Side-chain edits in a minibinder against a FecR/PupR family regulator

The starting design is a 70-residue minibinder that lays two helices against a mostly helical surface of its target, a FecR/PupR family sigma factor regulator from Pseudomonas aeruginosa. All structures and outcomes here are computed, and none has been tested in the laboratory.

Target sequence: MNSPQEQQQIRQQGAEWAIRLDGGDLDRSRREALDGWLAADPRHPAALALAQRTWKQLGSLAEPRTMVQTPASGGCSSR

Starting binder sequence: MNKSAPQLAILRVFKRRAENGELSPRFIRAAIRRILAALGYSKKEIEEIVKGLDDEEAEKALIEVIEENT

This is the structural model for those sequences.
């Protein structure tokens, strides 16, 4: 049931709703459209939640982290 | 910057809404801050960039940054 085209469409729609919710510009008709969209497919609530997490997490990457410099990570093959 | 499929979806929505004049100036600046943070800019650098932009400049900057990264 999860075609790549469906996954991409659901992801895009979830992003659209996440941004509208974060912007606070959700009038009554858009609220009703959101509720209808959430009810239309059981995958849609998870897609919205993922999009909201993704949007929120973009700001948390403000500084480079030192964990990328961990030398113990694989990738060095010396023999 | 390597972008995941959820990140690309977010960026495409921002670009489309900004081009259509659907984003408030406040939200445009919030989006710029988060995108620049993901690109590795420091908080000080981001605030200096955002402070220097009026509303029209901020909208254009958002669109340009997204186009360069999608």
């Amino acid at each position: 049931m999860n075609s790549p085209q469906e996954q991409q469409q659901i992801r895009q729609q979830g992003a659209e709703w996440a941004i509208r919710l974060d912007g606070g510009d959700l009038d009554r008709s858009r609220r009703e459209a959101l509720d209808g969209w959430l009810a239309a497919d059981p995958r849609h609530p998870a897609a919205l939640a993922l999009a909201q997490r993704t949007w929120k997490q973009l700001g948390s990457l403000a500084e480079p982290r030192t964990m990328v410099q961990t030398p113990a990570s694989g990738g060095c093959s010396s023999r | 910057m390597n972008k995941s499929a959820p990140q690309l979806a977010i960026l495409r929505v921002f670009k489309r809404r900004a081009e259509n004049g659907e984003l408030s100036p406040r939200f445009i600046r919030a989006a710029i801050r988060r995108i620049l943070a993901a690109l590795g800019y420091s908080k000080k650098e981001i605030e200096e960039i955002v402070k220097g932009l009026d509303d029209e400049e901020a909208e254009k900057a958002l669109i340009e940054v997204i186009e360069e990264n999608t």

The binder's first helix sets Ala5, Pro6 and Ala9 against target Arg11, while Ile10, Val13 and Phe14 cover a nonpolar patch made of target Ala15, Ile19 and Trp55. Binder Arg16 forms a salt bridge with target Glu16. From the second helix, Phe27 and Arg34 also reach target Trp55, and Ala38 meets target Leu58. Every edit below is to the binder.

1. Would Ala5Met with Ala31Phe bind better or worse than the start, where Ala5 rests on target Arg11 and Ala31 grazes target Trp55? Far worse, by prediction. The variant has no reliable placement on the target. Both edits add bulk that may crowd the interface, but this step cannot separate their effects.

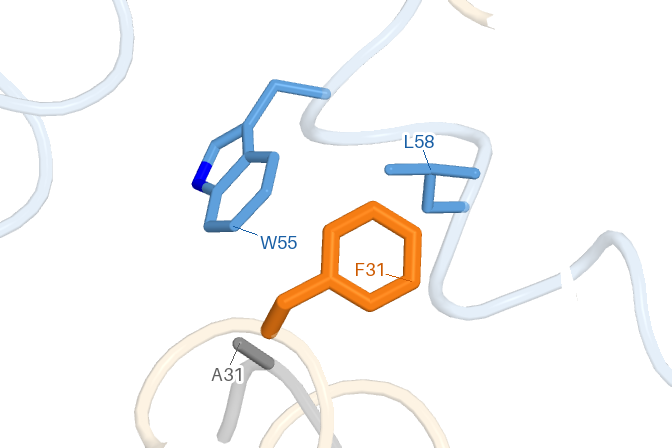
Ala31Phe beside target Trp55 and Leu58, with the old side chain in gray, the new one in orange and the target's residues in blue. In every panel, a dashed line is a polar contact in that particular model; a bond that most other predictions lack is treated as absent in the text.

2. How does Ala5Trp, which replaces the methyl group against target Arg11 with an indole-bearing side chain, affect the binder? It probably underperforms the start by a wide margin. No dependable bound arrangement emerges, perhaps because the two fused rings need more room than this part of the first helix has.

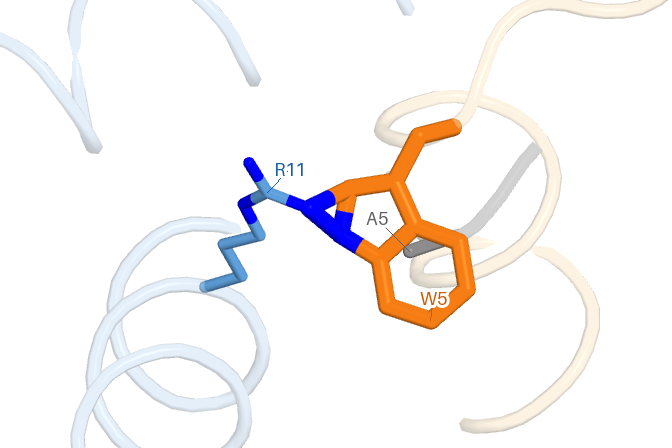
Ala5Trp next to target Arg11.

3. Binder Arg17 lies near the like charge of target Arg20, so does Arg17Lys make a stronger binder or a weaker one? A much weaker one is predicted, and its position on the target is uncertain. Lysine keeps the positive charge but gives up arginine's flat guanidinium group. That group may matter, although the starting contacts do not explain so large a loss.

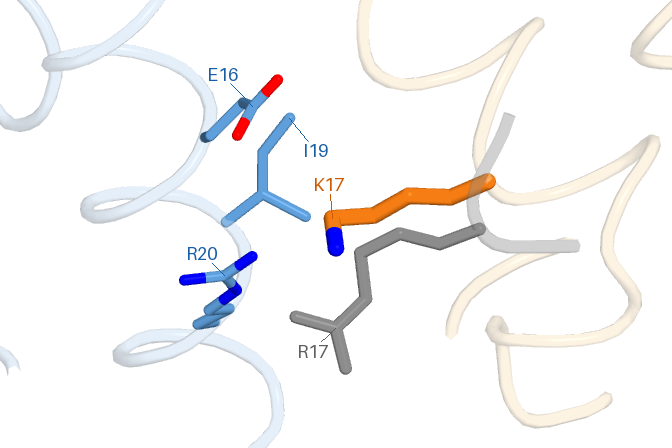
Arg17Lys with target Glu16, Ile19 and Arg20.

4. Is binding tighter or looser after Ala5Ile, again at the contact with target Arg11? Far looser, as modelled, with no convincing fit. Isoleucine branches right beside the backbone and favors a helix less than alanine does, and either feature could disturb a close approach to the target.

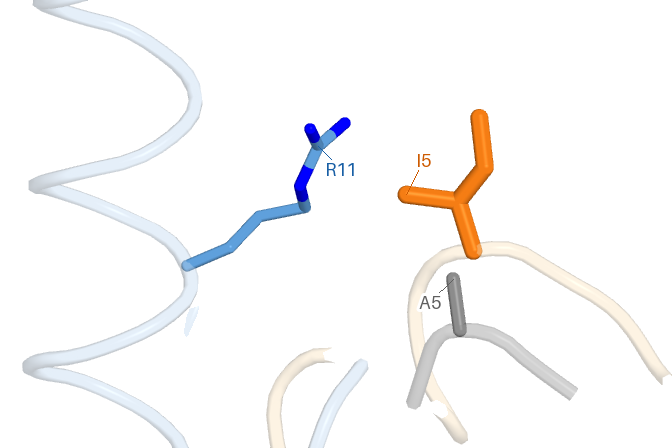
Ala5Ile alongside target Arg11.

5. Would Val13Tyr bind better or worse, given that the valine nestles against target Ala15, Glu16 and Ile19? It is predicted to bind far worse than the start. The complex is too uncertain to read new contacts from. A compact valine plausibly matches this stretch of target helix, where a long aromatic side chain could hold the partners apart.

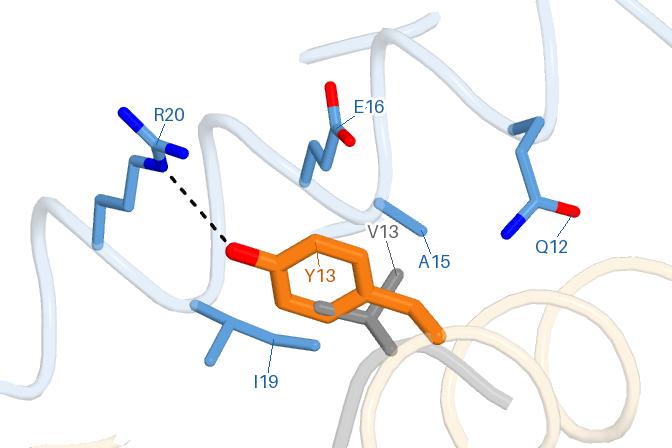
Val13Tyr among target Gln12, Ala15, Glu16, Ile19 and Arg20.

6. What does Ala5Met do by itself at the contact with target Arg11? It probably falls far short of the start, and it yields no trustworthy placement. This edit therefore does great damage even without Ala31Phe. Flexible, branched and aromatic replacements all fare badly, which suggests that position 5 needs to be small.

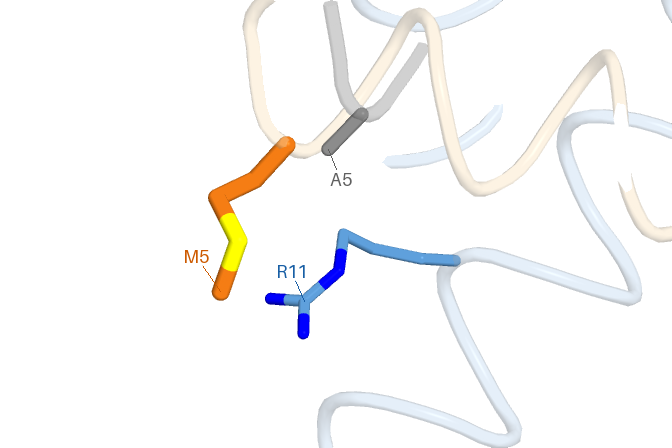
Ala5Met beside target Arg11.

7. Ile10 touches target Ala15, Ile19 and Trp55, and Arg17 sits near target Arg20; is the variant with Ile10Ala and Arg17Leu a stronger or a weaker binder? A far weaker one is expected, with no settled way of docking. Shortening Ile10 could hollow out the nonpolar center of the interface, but position 17 is sensitive too, so neither edit can take the blame alone.

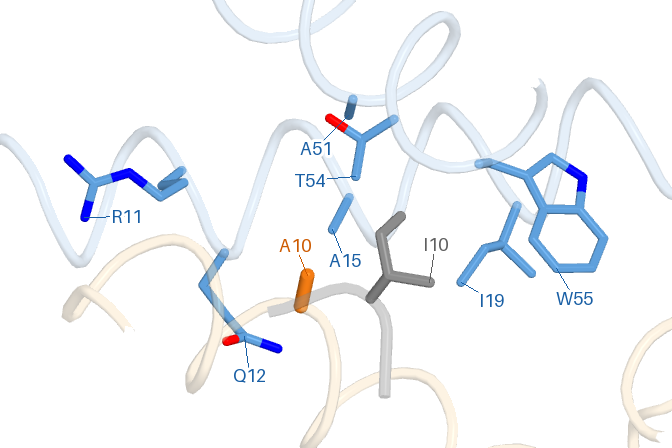
Ile10Ala, with the variant laid onto the earlier design's pose, amid target residues including Ala15, Ile19, Ala51 and Trp55.

8. Does binding tighten or loosen with Tyr41Leu, at a loop residue that has no lasting contact with the target? Neither, really, according to the prediction. Leucine also stays clear of the target, which likely explains the indifference. The edit is not kept.

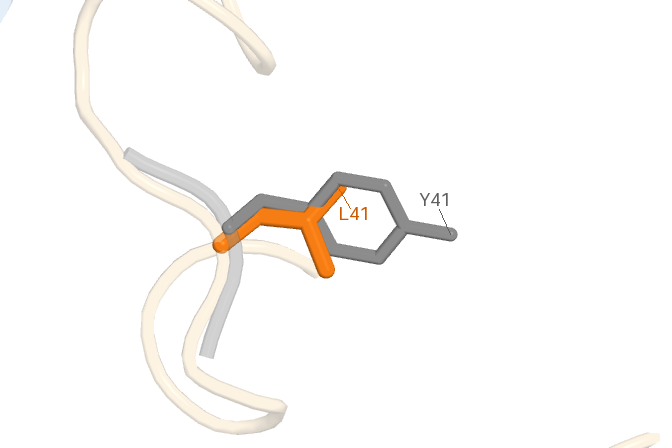
Tyr41Leu, with the old binder laid onto the new pose and no target residue near enough to draw.

9. Arg34 hydrogen-bonds to the backbone of target Trp55 and lies against target Trp55, Leu58 and Gly59; would Arg34Val bind better or worse? Worse than the start, as computed, and without a clear bound position. Valine's side chain cannot donate that hydrogen bond and is probably too short to cover the same surface.

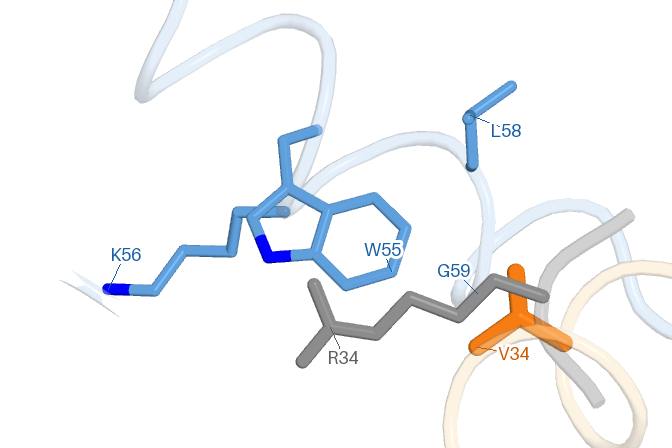
Arg34Val, with the variant laid onto the earlier design's pose, near target Trp55, Lys56, Leu58 and Gly59.

10. How does the binder fare with Ala37Met, where the second helix touches target Ala62? It probably does far worse than the start. No reliable complex is obtained, and one reasonable inference is that this helix passes too close to the target to accept a long side chain here.

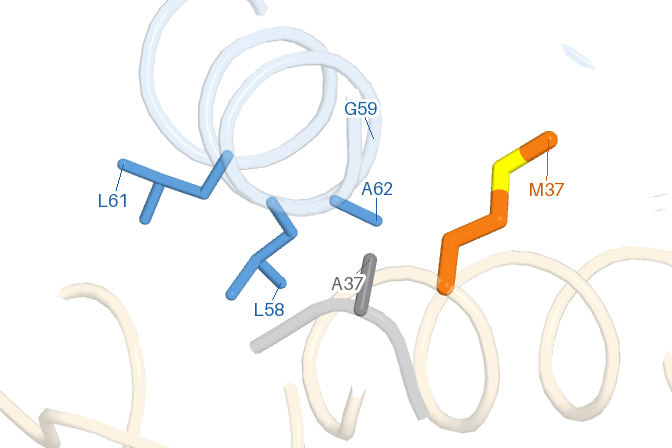
Ala37Met with target Leu58, Gly59, Leu61 and Ala62.

11. Do Val13Glu and Ala31Phe together strengthen or weaken a binder whose Val13 meets target Ala15, Glu16 and Ile19 and whose Ala31 just brushes target Trp55? They are predicted to weaken it greatly, leaving its placement unresolved. Glutamate would bring a negative charge onto nonpolar surface beside target Glu16, though the bulk of Phe31 may also contribute. The start remains the best design so far.

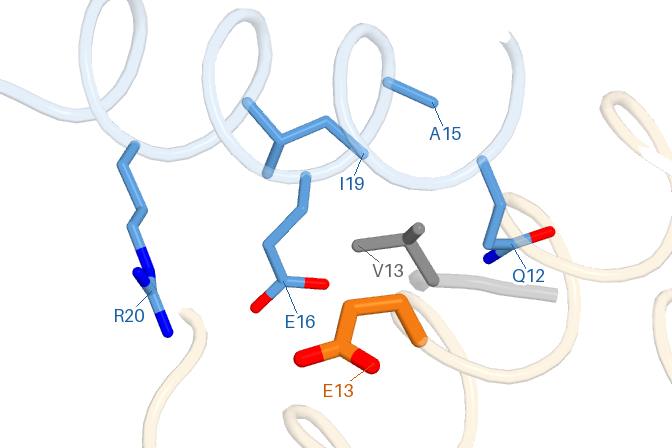
Val13Glu, with the variant laid onto the earlier design's pose, by target residues including Ala15, Glu16 and Ile19.

12. Is binding tighter or looser after Lys3Phe, in the loop before the first helix, where the lysine has no consistent target partner? Tighter, in the prediction. Phe3 settles against target Leu58, and pairing an aromatic ring with this nonpolar side chain likely extends the buried surface at the rim of the interface. The edit is carried forward.

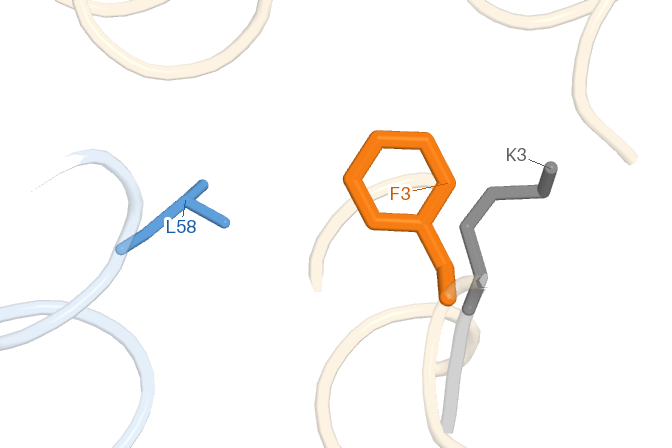
Lys3Phe beside target Leu58.

13. Met1 at the binder's terminus and Leu8 in its first helix both lack steady target contacts; would the variant with Met1Ser and Leu8Ile bind the target better or worse than the best design so far? Far better, as modelled. Neither new residue holds on to the target either, so direct contacts do not explain the gain. An effect on the binder's own shape is possible, but it cannot be assigned to one edit. Both are kept alongside Phe3.

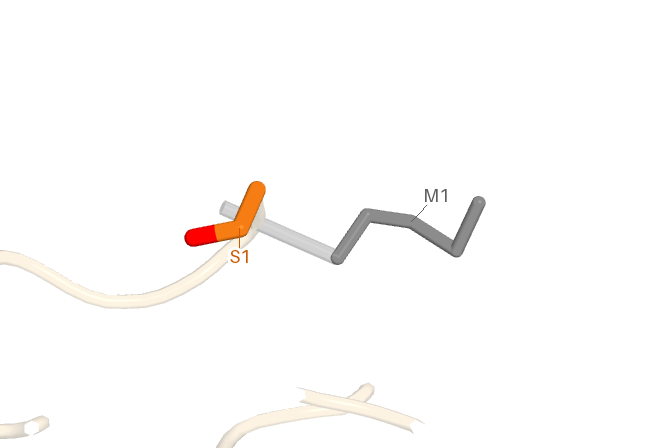
Met1Ser, with the old binder laid onto the new pose and no target residue within drawing range.

14. What is the effect of Val13Lys with Arg33Lys, when Val13 sits on target Ala15, Glu16 and Ile19 and Arg33 has no regular target contact? The pair probably underperforms the best design so far by a long way. The binder adopts a different pose, and neither lysine engages the target steadily. Loss of the valine's snug nonpolar fit would agree with the other variants at position 13, although Arg33Lys is not tested alone.

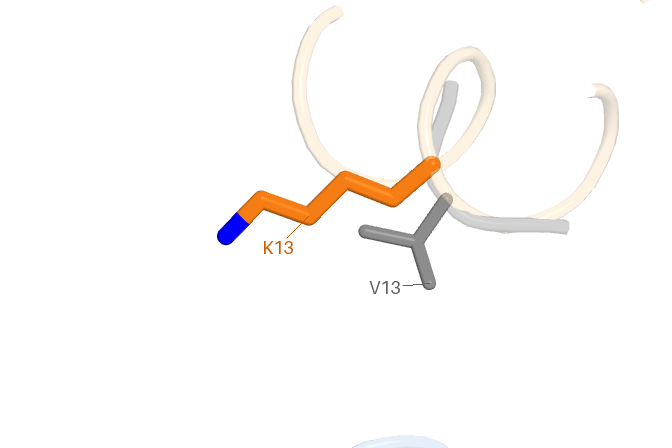
Val13Lys, with the old binder laid onto the new pose and no target residue close enough to show.

15. Does Phe14Val, which replaces a ring lying against target Ile19 and Trp55, give a stronger binder or a weaker one? Neither; it is expected to bind about equally well. Valine reaches the same two residues. Binder Ala31 gains contact with target Trp55, while binder Ala9 loses its packing and backbone hydrogen bond with target Gln12. These shifts may roughly cancel, and Phe14 stays.

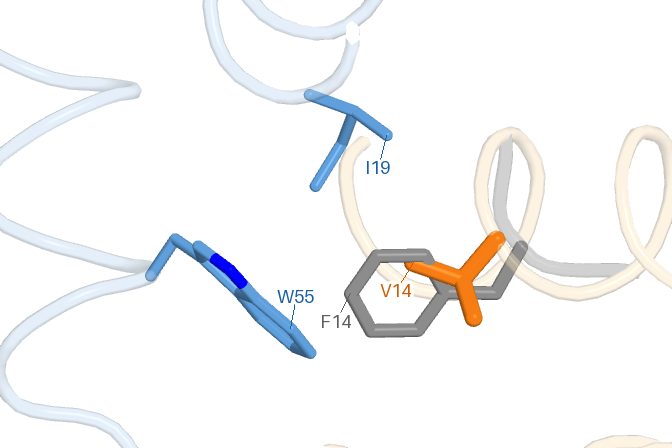
Phe14Val with target Ile19 and Trp55.

16. Ala30 only skims target Trp55, so is binding tighter or looser after Ala30Lys? Tighter, as computed. Lys30 lies against target Trp55 and forms a salt bridge with target Asp22, and binder Arg17 gains a salt bridge with target Asp25. Lysine seems to suit the site because its hydrocarbon stem can cover the ring while its charged tip reaches the acid. The edit joins the best design so far.

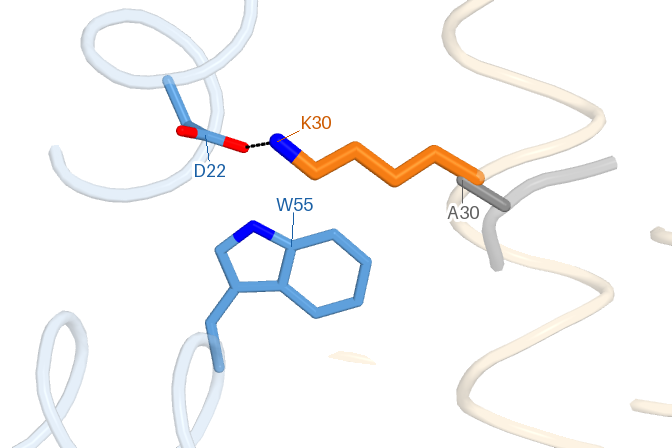
Ala30Lys with target Asp22 and Trp55.

17. Pro6 touches target Arg11, Leu50 and Thr54, while Arg17 now leans on target Arg20 and pairs with target Asp25; would Pro6Arg with Arg17Met bind better or worse? Far worse, by prediction. Arg6 retains only the contact with Leu50, and Met17 meets target Glu16 and Ile19 but cannot form a salt bridge. Binder Ala5 and Ala9 also let go of target Arg11, and Ala9 loses its backbone hydrogen bond to target Gln12. Repulsion between Arg6 and target Arg11 and the lost charge pair are both plausible causes. Neither edit is kept.

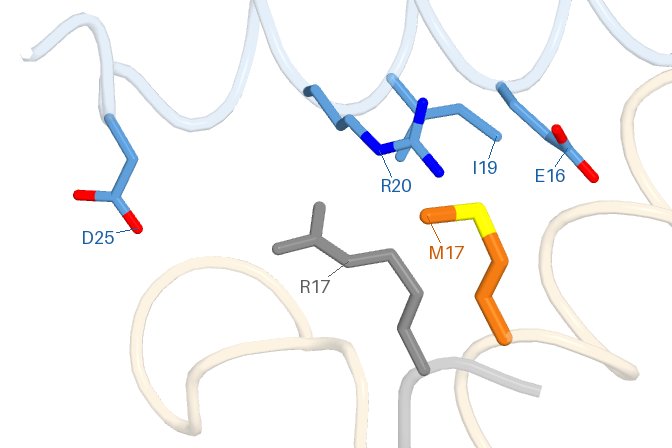
Arg17Met among target Glu16, Ile19, Arg20 and Asp25.

18. How does Lys30Met affect the binder, given that the lysine pairs with target Asp22 and rests on target Trp55? It probably underperforms the best design so far. Methionine keeps the contact with Trp55 but loses the salt bridge. Binder Arg17, Phe27 and Ala38 also lose their contacts with target Asp25, Gly23 and Leu58, respectively. Since the two side chains are similar in size, the charge appears to matter, and Lys30 stays.

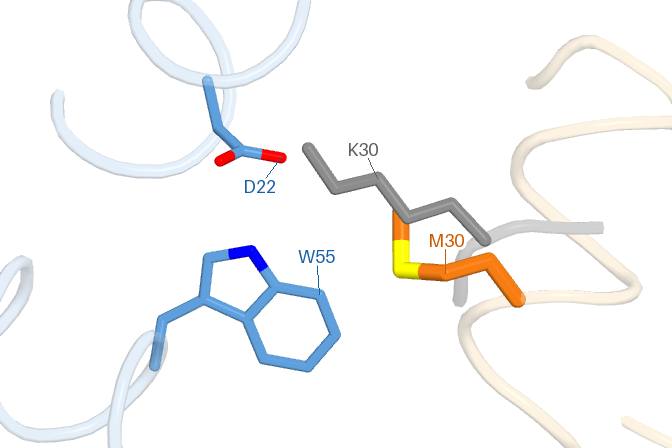
Lys30Met beside target Asp22 and Trp55.

The best design overall is the one from step 16. It carries Met1Ser, Lys3Phe, Leu8Ile and Ala30Lys, ranks far above the start, and has a confidently predicted interface.

Final binder sequence: SNFSAPQIAILRVFKRRAENGELSPRFIRKAIRRILAALGYSKKEIEEIVKGLDDEEAEKALIEVIEENT

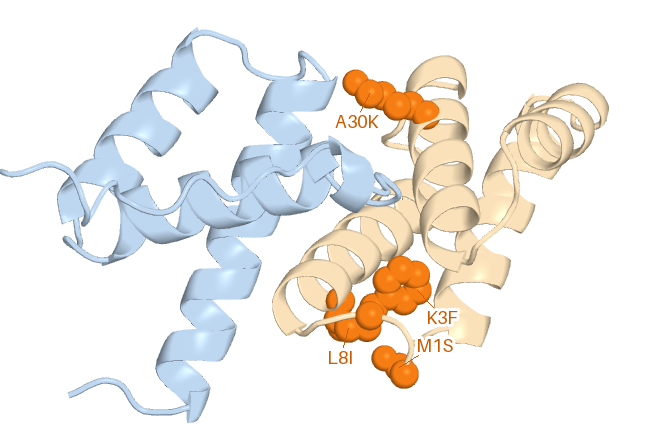
The whole final complex, with the target in pale blue, the binder in pale orange and the side chains that differ from the start as orange spheres.

Against this target, the predictions favor a nonpolar center in which binder Ile10, Val13, Phe14 and Phe27 cover the patch around target Ala15, Ile19 and Trp55. Position 13 does best with compact valine, whereas position 14 accepts either phenylalanine or valine. Alanine is preferred at positions 5 and 37, where space seems limited. Pro6 sits against target Arg11, Leu50 and Thr54, and an aromatic ring at position 3 extends the interface over target Leu58.

Around that center, the predictions favor long, positively charged side chains with specific partners: Arg16 with target Glu16, Arg17 with target Asp25, Lys30 with target Asp22, and Arg34 with the backbone of target Trp55. They also favor Ser1 and Ile8 as a pair, for reasons the contacts leave open. They argue against bulk at positions 5 and 37, large or charged residues at 13, a short side chain at 34, removing the charge at 30, and treating lysine as a stand-in for arginine at 17.